Q: The target is a protein-tyrosine-phosphatase from Chlamydomonadales: MGHDSGELVAPELARVTPEVVAEVVKSGDKKTLIVDVRDPHEVAEGRIKDALNVPSSVFKSEDKSALDAVIKEQLAGAEQVVVHCHFSKVRGPTCARALNERLKALGLDSAPEVKVLAGGVAGFMDSFKADPAVAVLPEGGWNPAQK

The starting design is a 71-residue minibinder: QYYKFYYFLMLLEELERARERGDEAAAARLRSRIDRYLDYLWDEFQRYRRESPGEELARRVEAAMRAYLSQ

Predicted starting complex, target first:
Amino acid sequence: MGHDSGELVAPELARVTPEVVAEVVKSGDKKTLIVDVRDPHEVAEGRIKDALNVPSSVFKSEDKSALDAVIKEQLAGAEQVVVHCHFSKVRGPTCARALNERLKALGLDSAPEVKVLAGGVAGFMDSFKADPAVAVLPEGGWNPAQK
Amino acid sequence: QYYKFYYFLMLLEELERARERGDEAAAARLRSRIDRYLDYLWDEFQRYRRESPGEELARRVEAAMRAYLSQ
């Protein structure tokens, strides 16, 4: 839910708040997985603790073998998958939709529900950058190289 | 103001050229760059579209963005 944003990418997918994600991380709940689709150098600038980094190229490849391997090997057993990028405006929602469509195409008996972290890691850090239980930051703190 | 929108369109043209010549490494780098660019500038593009609905550039950018995201 973007307060001043226009249209959402993948509006059919539910959004969750930073507070929900922080609770998942603190609880150690493995039934909900957090997936960060940013490039590795962005992840090094600050990340949600325990999030899986699966770069967006995996979700966008016409060859589905890499995405299928992620589903089978990294997402196995999850009941929910929360996908995000820096702001969750484009990369995160796009990848979440691709994942959701692939899960349907595979016809799995028990597929996770796919959601998007509203506001991305940037929104998460607005609330939680000072909490080392849920945020992993370099020595300089949260200073993403943007705009 | 319009530089960012023209730059987006240029990146898409470069991607198409890379695909036409079969340069998969360049295409992958361009897709990654385009995806990041859109993520950071999405709200600015939406604001431009709302404020300038009759402008040809706004229509071109919206159409290009929708086509790209549908791939």

Where do they meet?

A: The binder's helix 2 lies against the target's loop from H86 to V90 and nearby charged residues, including target E42, K60 and R91. Every structure and binding outcome here comes from computation, not experiment. Each candidate is built from and compared with the best design so far, called the parent.

Q: Binder D35 forms a salt bridge with target K60, while binder D39 pairs with target R91 and hydrogen-bonds to the loop backbone. Does swapping D to T at position 35 and D to E at 39 strengthen binding?

A: No, predicted binding gets much weaker, and the binder has no reliable placement. Glutamate may be too long for the loop, though losing the charge at 35 could also matter.

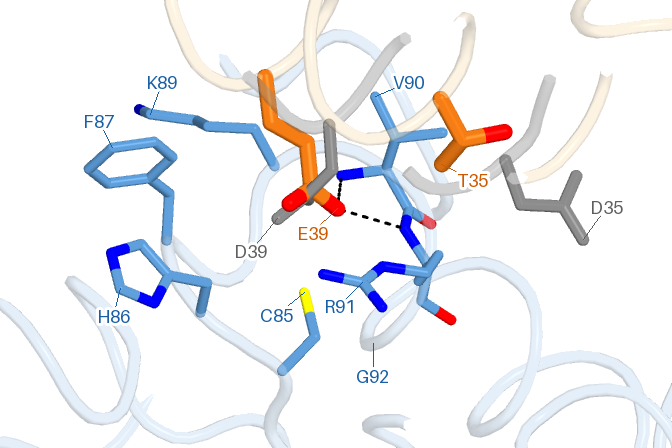
D to E at 39 and D to T at 35 near target F87, K89 and R91, with old side chains gray, new ones orange and target residues blue. Dashes in these pictures mark polar contacts in a single prediction; the text counts only contacts that most of the models share.

Q: Binder Y40 hydrogen-bonds to target E42 and H86, and L69, in helix 3, grazes target V9 and V90. Would Y to W at position 40 with L to D at 69 be a step backward?

A: Yes, modelled binding worsens, leaving the docking uncertain. Tryptophan lacks tyrosine's hydroxyl, and aspartate puts charge near hydrophobic residues, so either could be responsible.

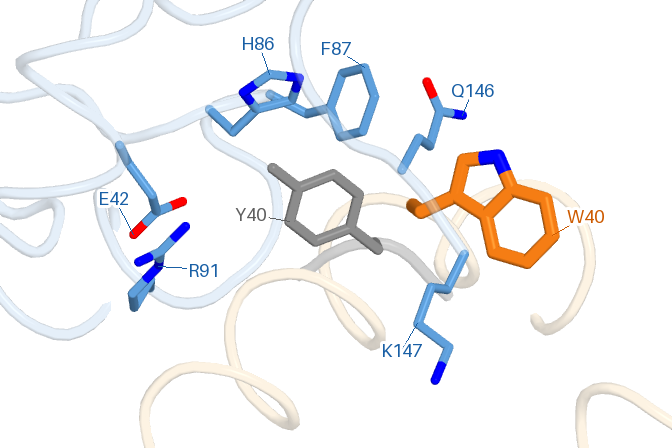
Y to W at 40, beside target E42, H86 and F87.

Q: Binder R36 pairs with target D39 and rests against target E42 and R91, while Q46 brushes target E7. Where does R to Y at position 36 with Q to V at 46 land relative to the parent?

A: Above it in the predictions, so both swaps carry forward. Y36 still meets target E42 and R91 and adds a hydrogen bond to target K147; V46 touches target S5. A neutral ring plausibly suits those basic neighbours better than arginine.

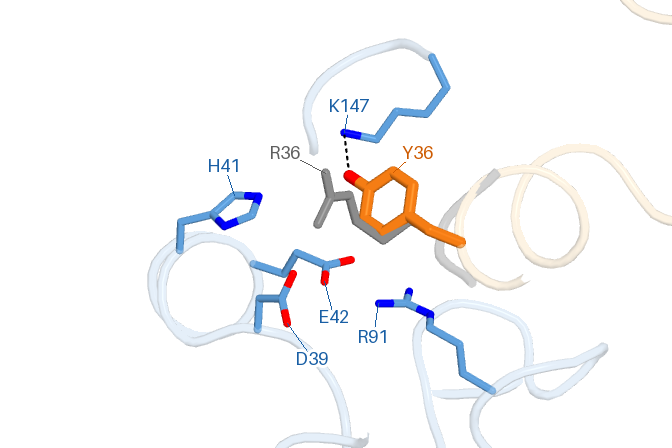
R to Y at 36, among target E42, R91 and K147.

Q: In this parent, binder R29 and S32 make no lasting target contact. Does R to F at position 29 with S to D at 32 favour or disfavour binding?

A: It favours predicted binding, and this becomes the parent. D32 gains a salt bridge to target K60 and a hydrogen bond to target S56, while F29 stays out of contact. Binder R33 now pairs with target D39, perhaps offsetting that acid's closeness to binder D32.

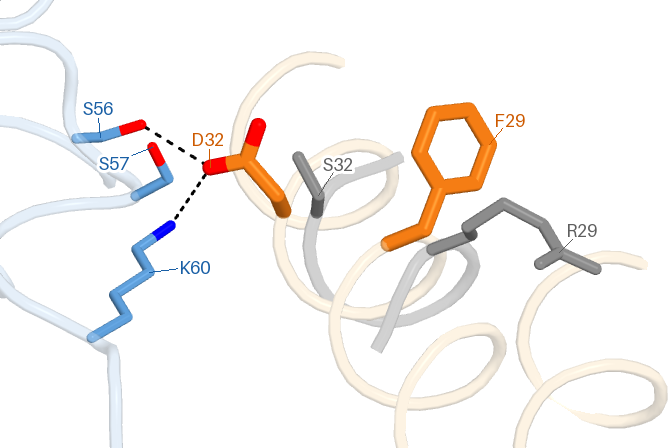
S to D at 32 and R to F at 29, with target S56 and K60.

Q: Binder Y36 hydrogen-bonds to target H41 and K147, and Y40 to target E42 and H86. Would Y to H at position 36 with Y to S at 40 be worth keeping?

A: No, computed binding declines sharply, and no dependable arrangement emerges. The smaller side chains probably cannot cover the same surface.

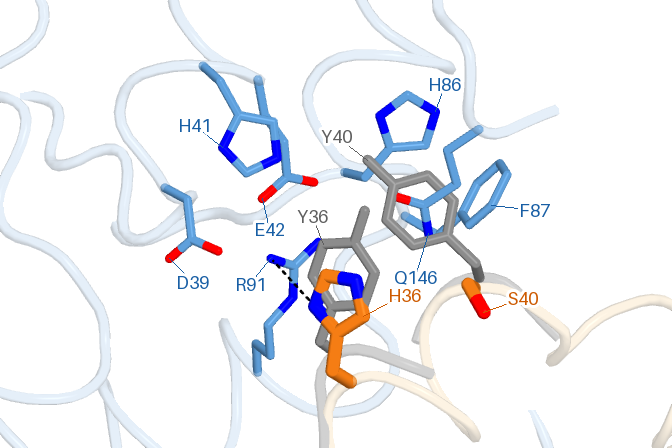
Y to H at 36 and Y to S at 40, near target H41, E42 and H86.

Q: Binder D32 holds target S56 and K60, while V46 now has no stable partner. Does D to Y at position 32 with V to H at 46 strengthen binding?

A: No, it is predicted to weaken. Y32 hydrogen-bonds to target D39, which loses binder R33, and H46 meets target E7. Binder Y40 also loses its hydrogen bond to target H86. The new contacts apparently cannot repay the lost ones.

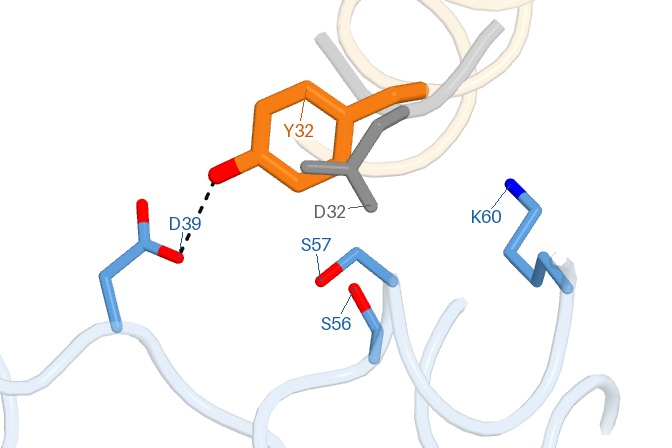
D to Y at 32, with target D39, S56 and K60.

Q: Binder R33 pairs with target D39, and Y40 nestles against target E42, H86, F87 and K147. Would R to Y at position 33 with Y to L at 40 be a step backward?

A: Yes, a large one in the model. Y33 finds no partner, L40 makes only glancing contact, and the binder shifts. Leucine's lack of both ring and hydroxyl likely contributes, alongside the missing salt bridge.

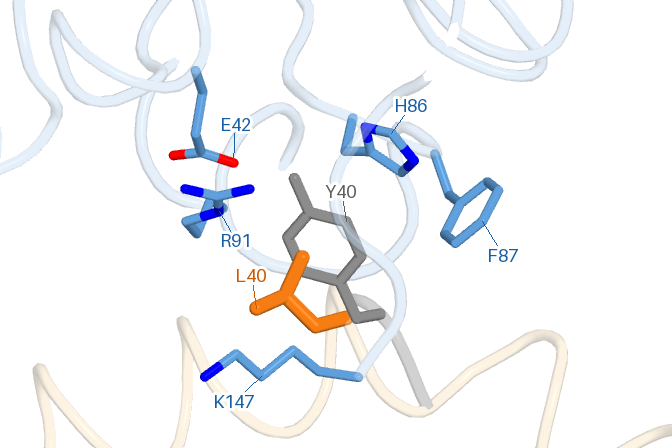
Y to L at 40, near target E42, F87 and R91.

Q: Binder D35 pairs with target K60 and touches target V90; binder E62 has no regular contact. Where does D to L at position 35 with E to D at 62 land?

A: Below the parent in predicted binding. L35 leans on target K60, but that lysine loses its salt bridges to both binder positions 32 and 35. D62 remains unengaged, so lost charge pairing seems the likelier cause.

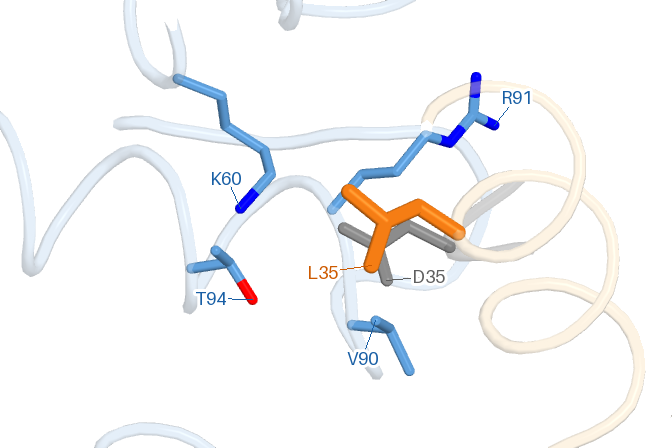
D to L at 35, beside target K60 and V90.

Q: Binder A28 makes no steady contact, and R66 pairs with target D4. How does A to L at position 28 with R to K at 66 affect binding?

A: The predictions favour it, and both swaps join the parent. L28 reaches target K60 and S61, while K66 gives up the salt bridge. The added packing appears to outweigh that loss.

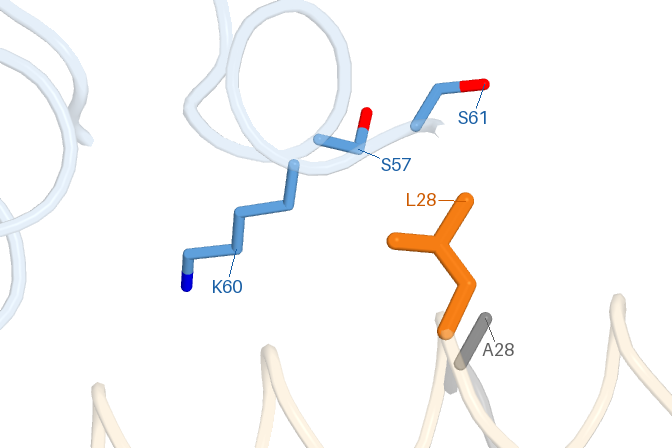
A to L at 28, beside target K60 and S61.

Q: Binder R31 lies against target K60, and R49 pairs with target E7. Would R to L at position 31 with R to A at 49 be worth keeping?

A: No, expected binding declines. L31 scarcely reaches target K60, and A49 loses the salt bridge. Either loss might outweigh the contacts gained elsewhere.

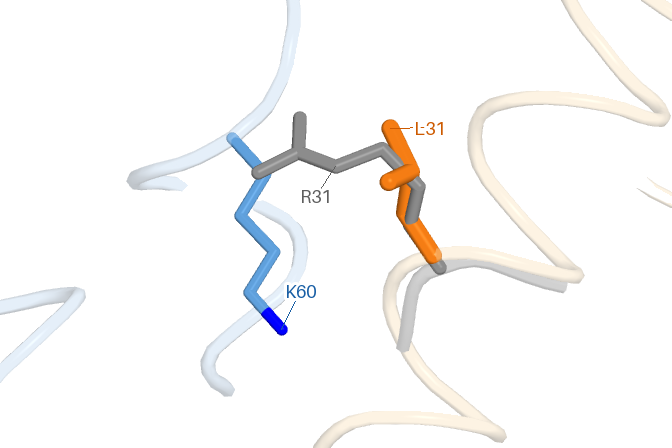
R to L at 31, with target K60.

Q: Binder R31 and D32 both meet target K60, and D32 also bonds to target S56. Does R to Q at position 31 with D to E at 32 strengthen binding?

A: No, modelled binding gets far weaker. Q31 only skims target K60, and E32 trades its partners for target S57. Charge alone may be insufficient at 32, although the swaps' effects cannot be separated.

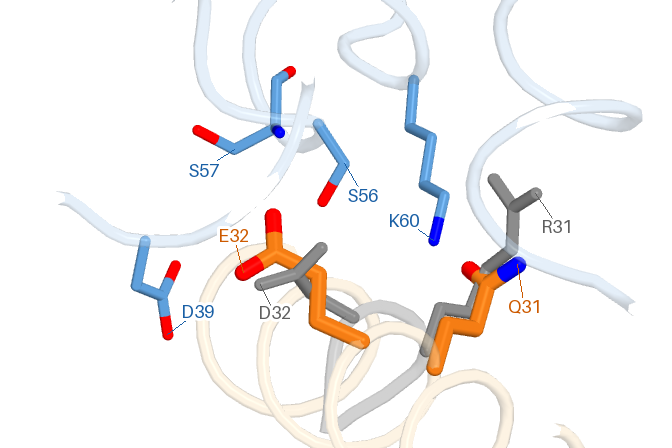
D to E at 32 and R to Q at 31, near target S56, S57 and K60.

Q: Binder R33 pairs with target D39, and L38 lightly touches target V90. Would R to E at position 33 with L to F at 38 set the binder back?

A: Yes, predicted binding worsens greatly. F38 settles against target V90, but the salt bridge at 33 disappears. Another acid near binder D32 and target D39 is probably unwelcome.

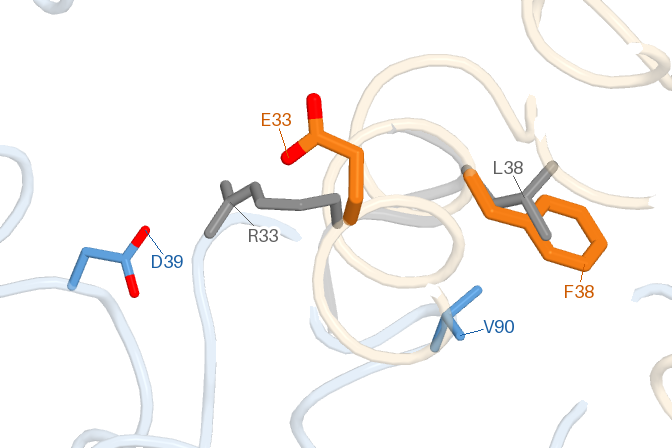
L to F at 38 and R to E at 33, with target D39 and V90.

Q: Binder Y36 and Y40 both contact target E42 and K147. Where does Y to K at position 36 with Y to N at 40 land?

A: Far below the parent, as computed. K36 pairs with target D39 and N40 bonds to target Q146, but the binder shifts and D32 loses its bridge to target K60. The rings may help position the whole helix.

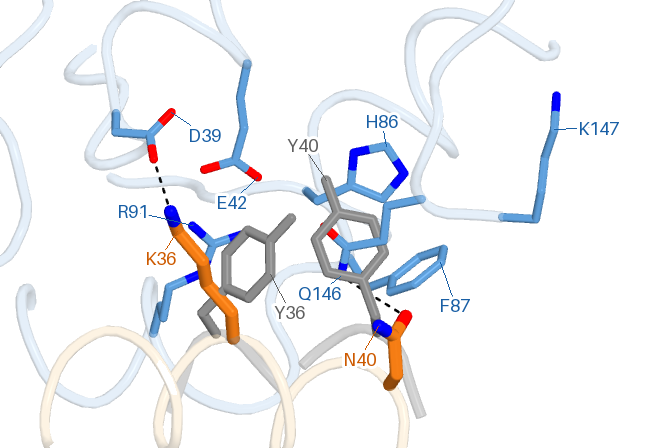
Y to K at 36 and Y to N at 40, near target D39, R91 and Q146.

Q: Binder W42 spans target E7, V9, K89 and V90, and S70 grazes target H3. Does W to N at position 42 with S to K at 70 help or hinder?

A: It disfavours predicted binding. N42 retains only target K89, K70 has no stable contact, and binder D39's loop bonds rearrange. Asparagine is likely too small for this patch.

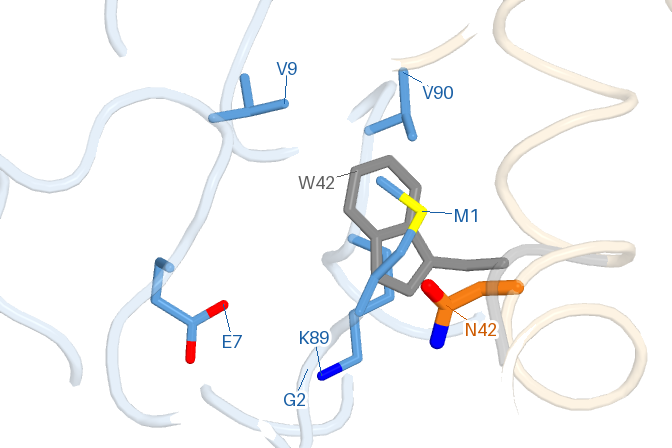
W to N at 42, among target E7, V9, K89 and V90.

Q: Binder D35 pairs with target K60, and Y36 sits against target E42, R91 and K147. Would D to E at position 35 with Y to R at 36 be worth adopting?

A: No, modelled binding falls steeply. E35 keeps the same partners. R36 pairs with target D39 and E42, but loses target K147 and brings positive charge beside target R91. That fits the earlier gain when tyrosine replaced arginine, though neither candidate isolates the swap.

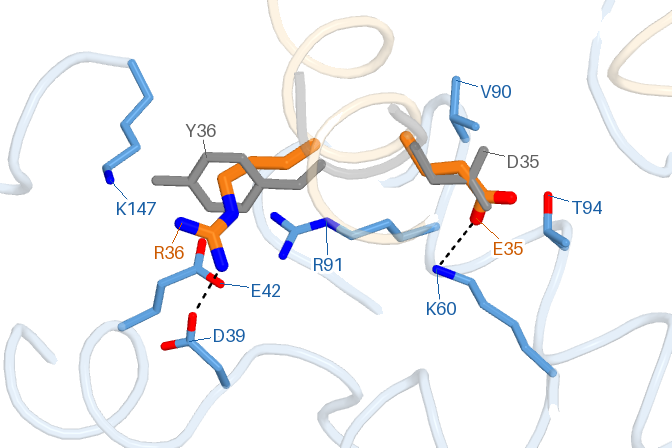
Y to R at 36 and D to E at 35, with target E42, K60 and R91.

Q: Binder R31 rests on target K60, and L69 brushes target V9. Does R to M at position 31 with L to A at 69 strengthen binding?

A: No, it is expected to weaken considerably. Both new residues make only faint contact, and binder W42 loses target V9. L69 may support that patch, or the looser contact at 31 may be to blame.

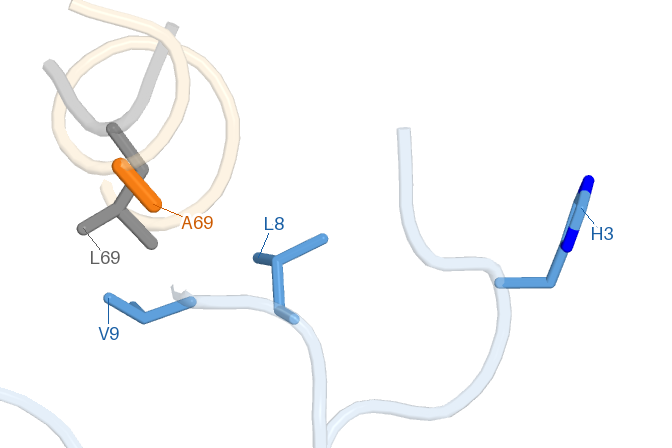
L to A at 69, near target H3, L8 and V9.

Q: Binder F5 and E13, in helix 1, have no persistent target contact. Would F to Y at position 5 with E to R at 13 be a step backward?

A: No, it is a predicted step forward, and both are kept. Neither new residue engages the target, though binder D39 gains a hydrogen bond to the backbone of target H86. The swapped residues' contacts do not explain the improvement.

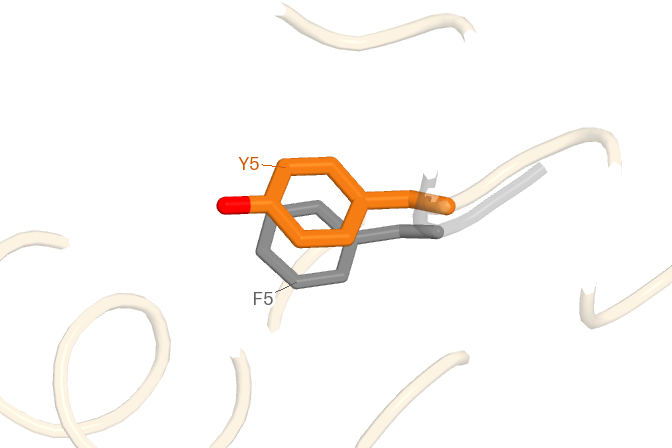
F to Y at 5, with no target residue close enough to draw.

Q: Binder K4 hydrogen-bonds to the backbone of target K147, and R31 lies along target K60. Where does K to N at position 4 with R to H at 31 land?

A: Far below the parent in the predictions. H31 still touches target K60, but N4 loses its bond, and binder D39 loses the one to target H86. Those bonds may matter, though histidine could also be a poor substitute.

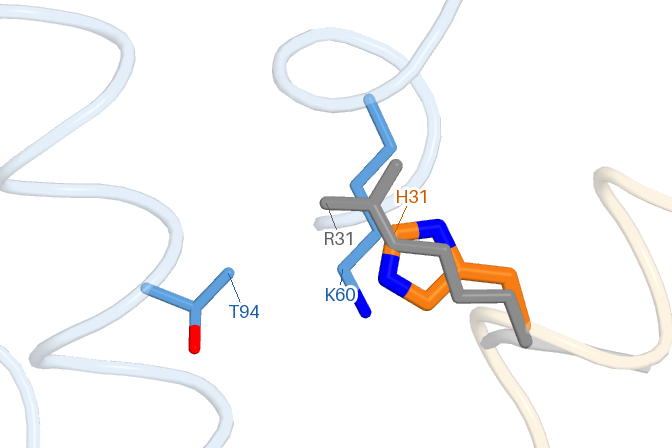
R to H at 31, with target K60 and T94.

Q: Which design comes out best overall?

A: The one carrying Y5, R13, L28, F29, D32, Y36, V46 and K66. It has a confidently modelled interface and is predicted to bind far better than the start: QYYKYYYFLMLLRELERARERGDEAAALFLRDRIDYYLDYLWDEFVRYRRESPGEELARRVEAAMKAYLSQ

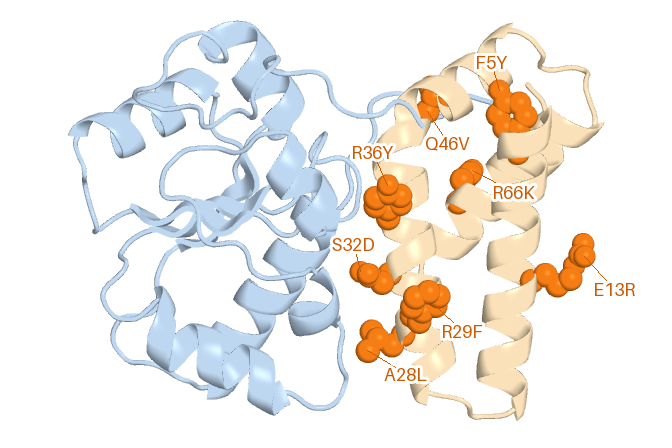
The final complex, with the target pale blue, the binder pale orange and side chains that differ from the start as orange spheres.

Q: What does this target want from a binder?

A: The predictions favour a helix combining short acids with aromatic rings. Binder D39 grips the backbone of the target's H86 to V90 loop and pairs with target R91, D43 pairs with target K89, and D32 and D35 share target K60. Tyrosines at 36 and 40 supply packing and hydrogen bonds around target E42, H86 and K147, while W42 covers target V9 and V90. At the edges, the favoured design has L28 and R31 against target K60, R33 opposite target D39, and K4 reaching target K147.

The predictions discourage replacing those aromatics, lengthening or neutralising the acids at 32, 35 and 39 in the ways tried, and giving up R31, R33 or L69. Because the swaps all come in pairs, each single-position preference remains an inference.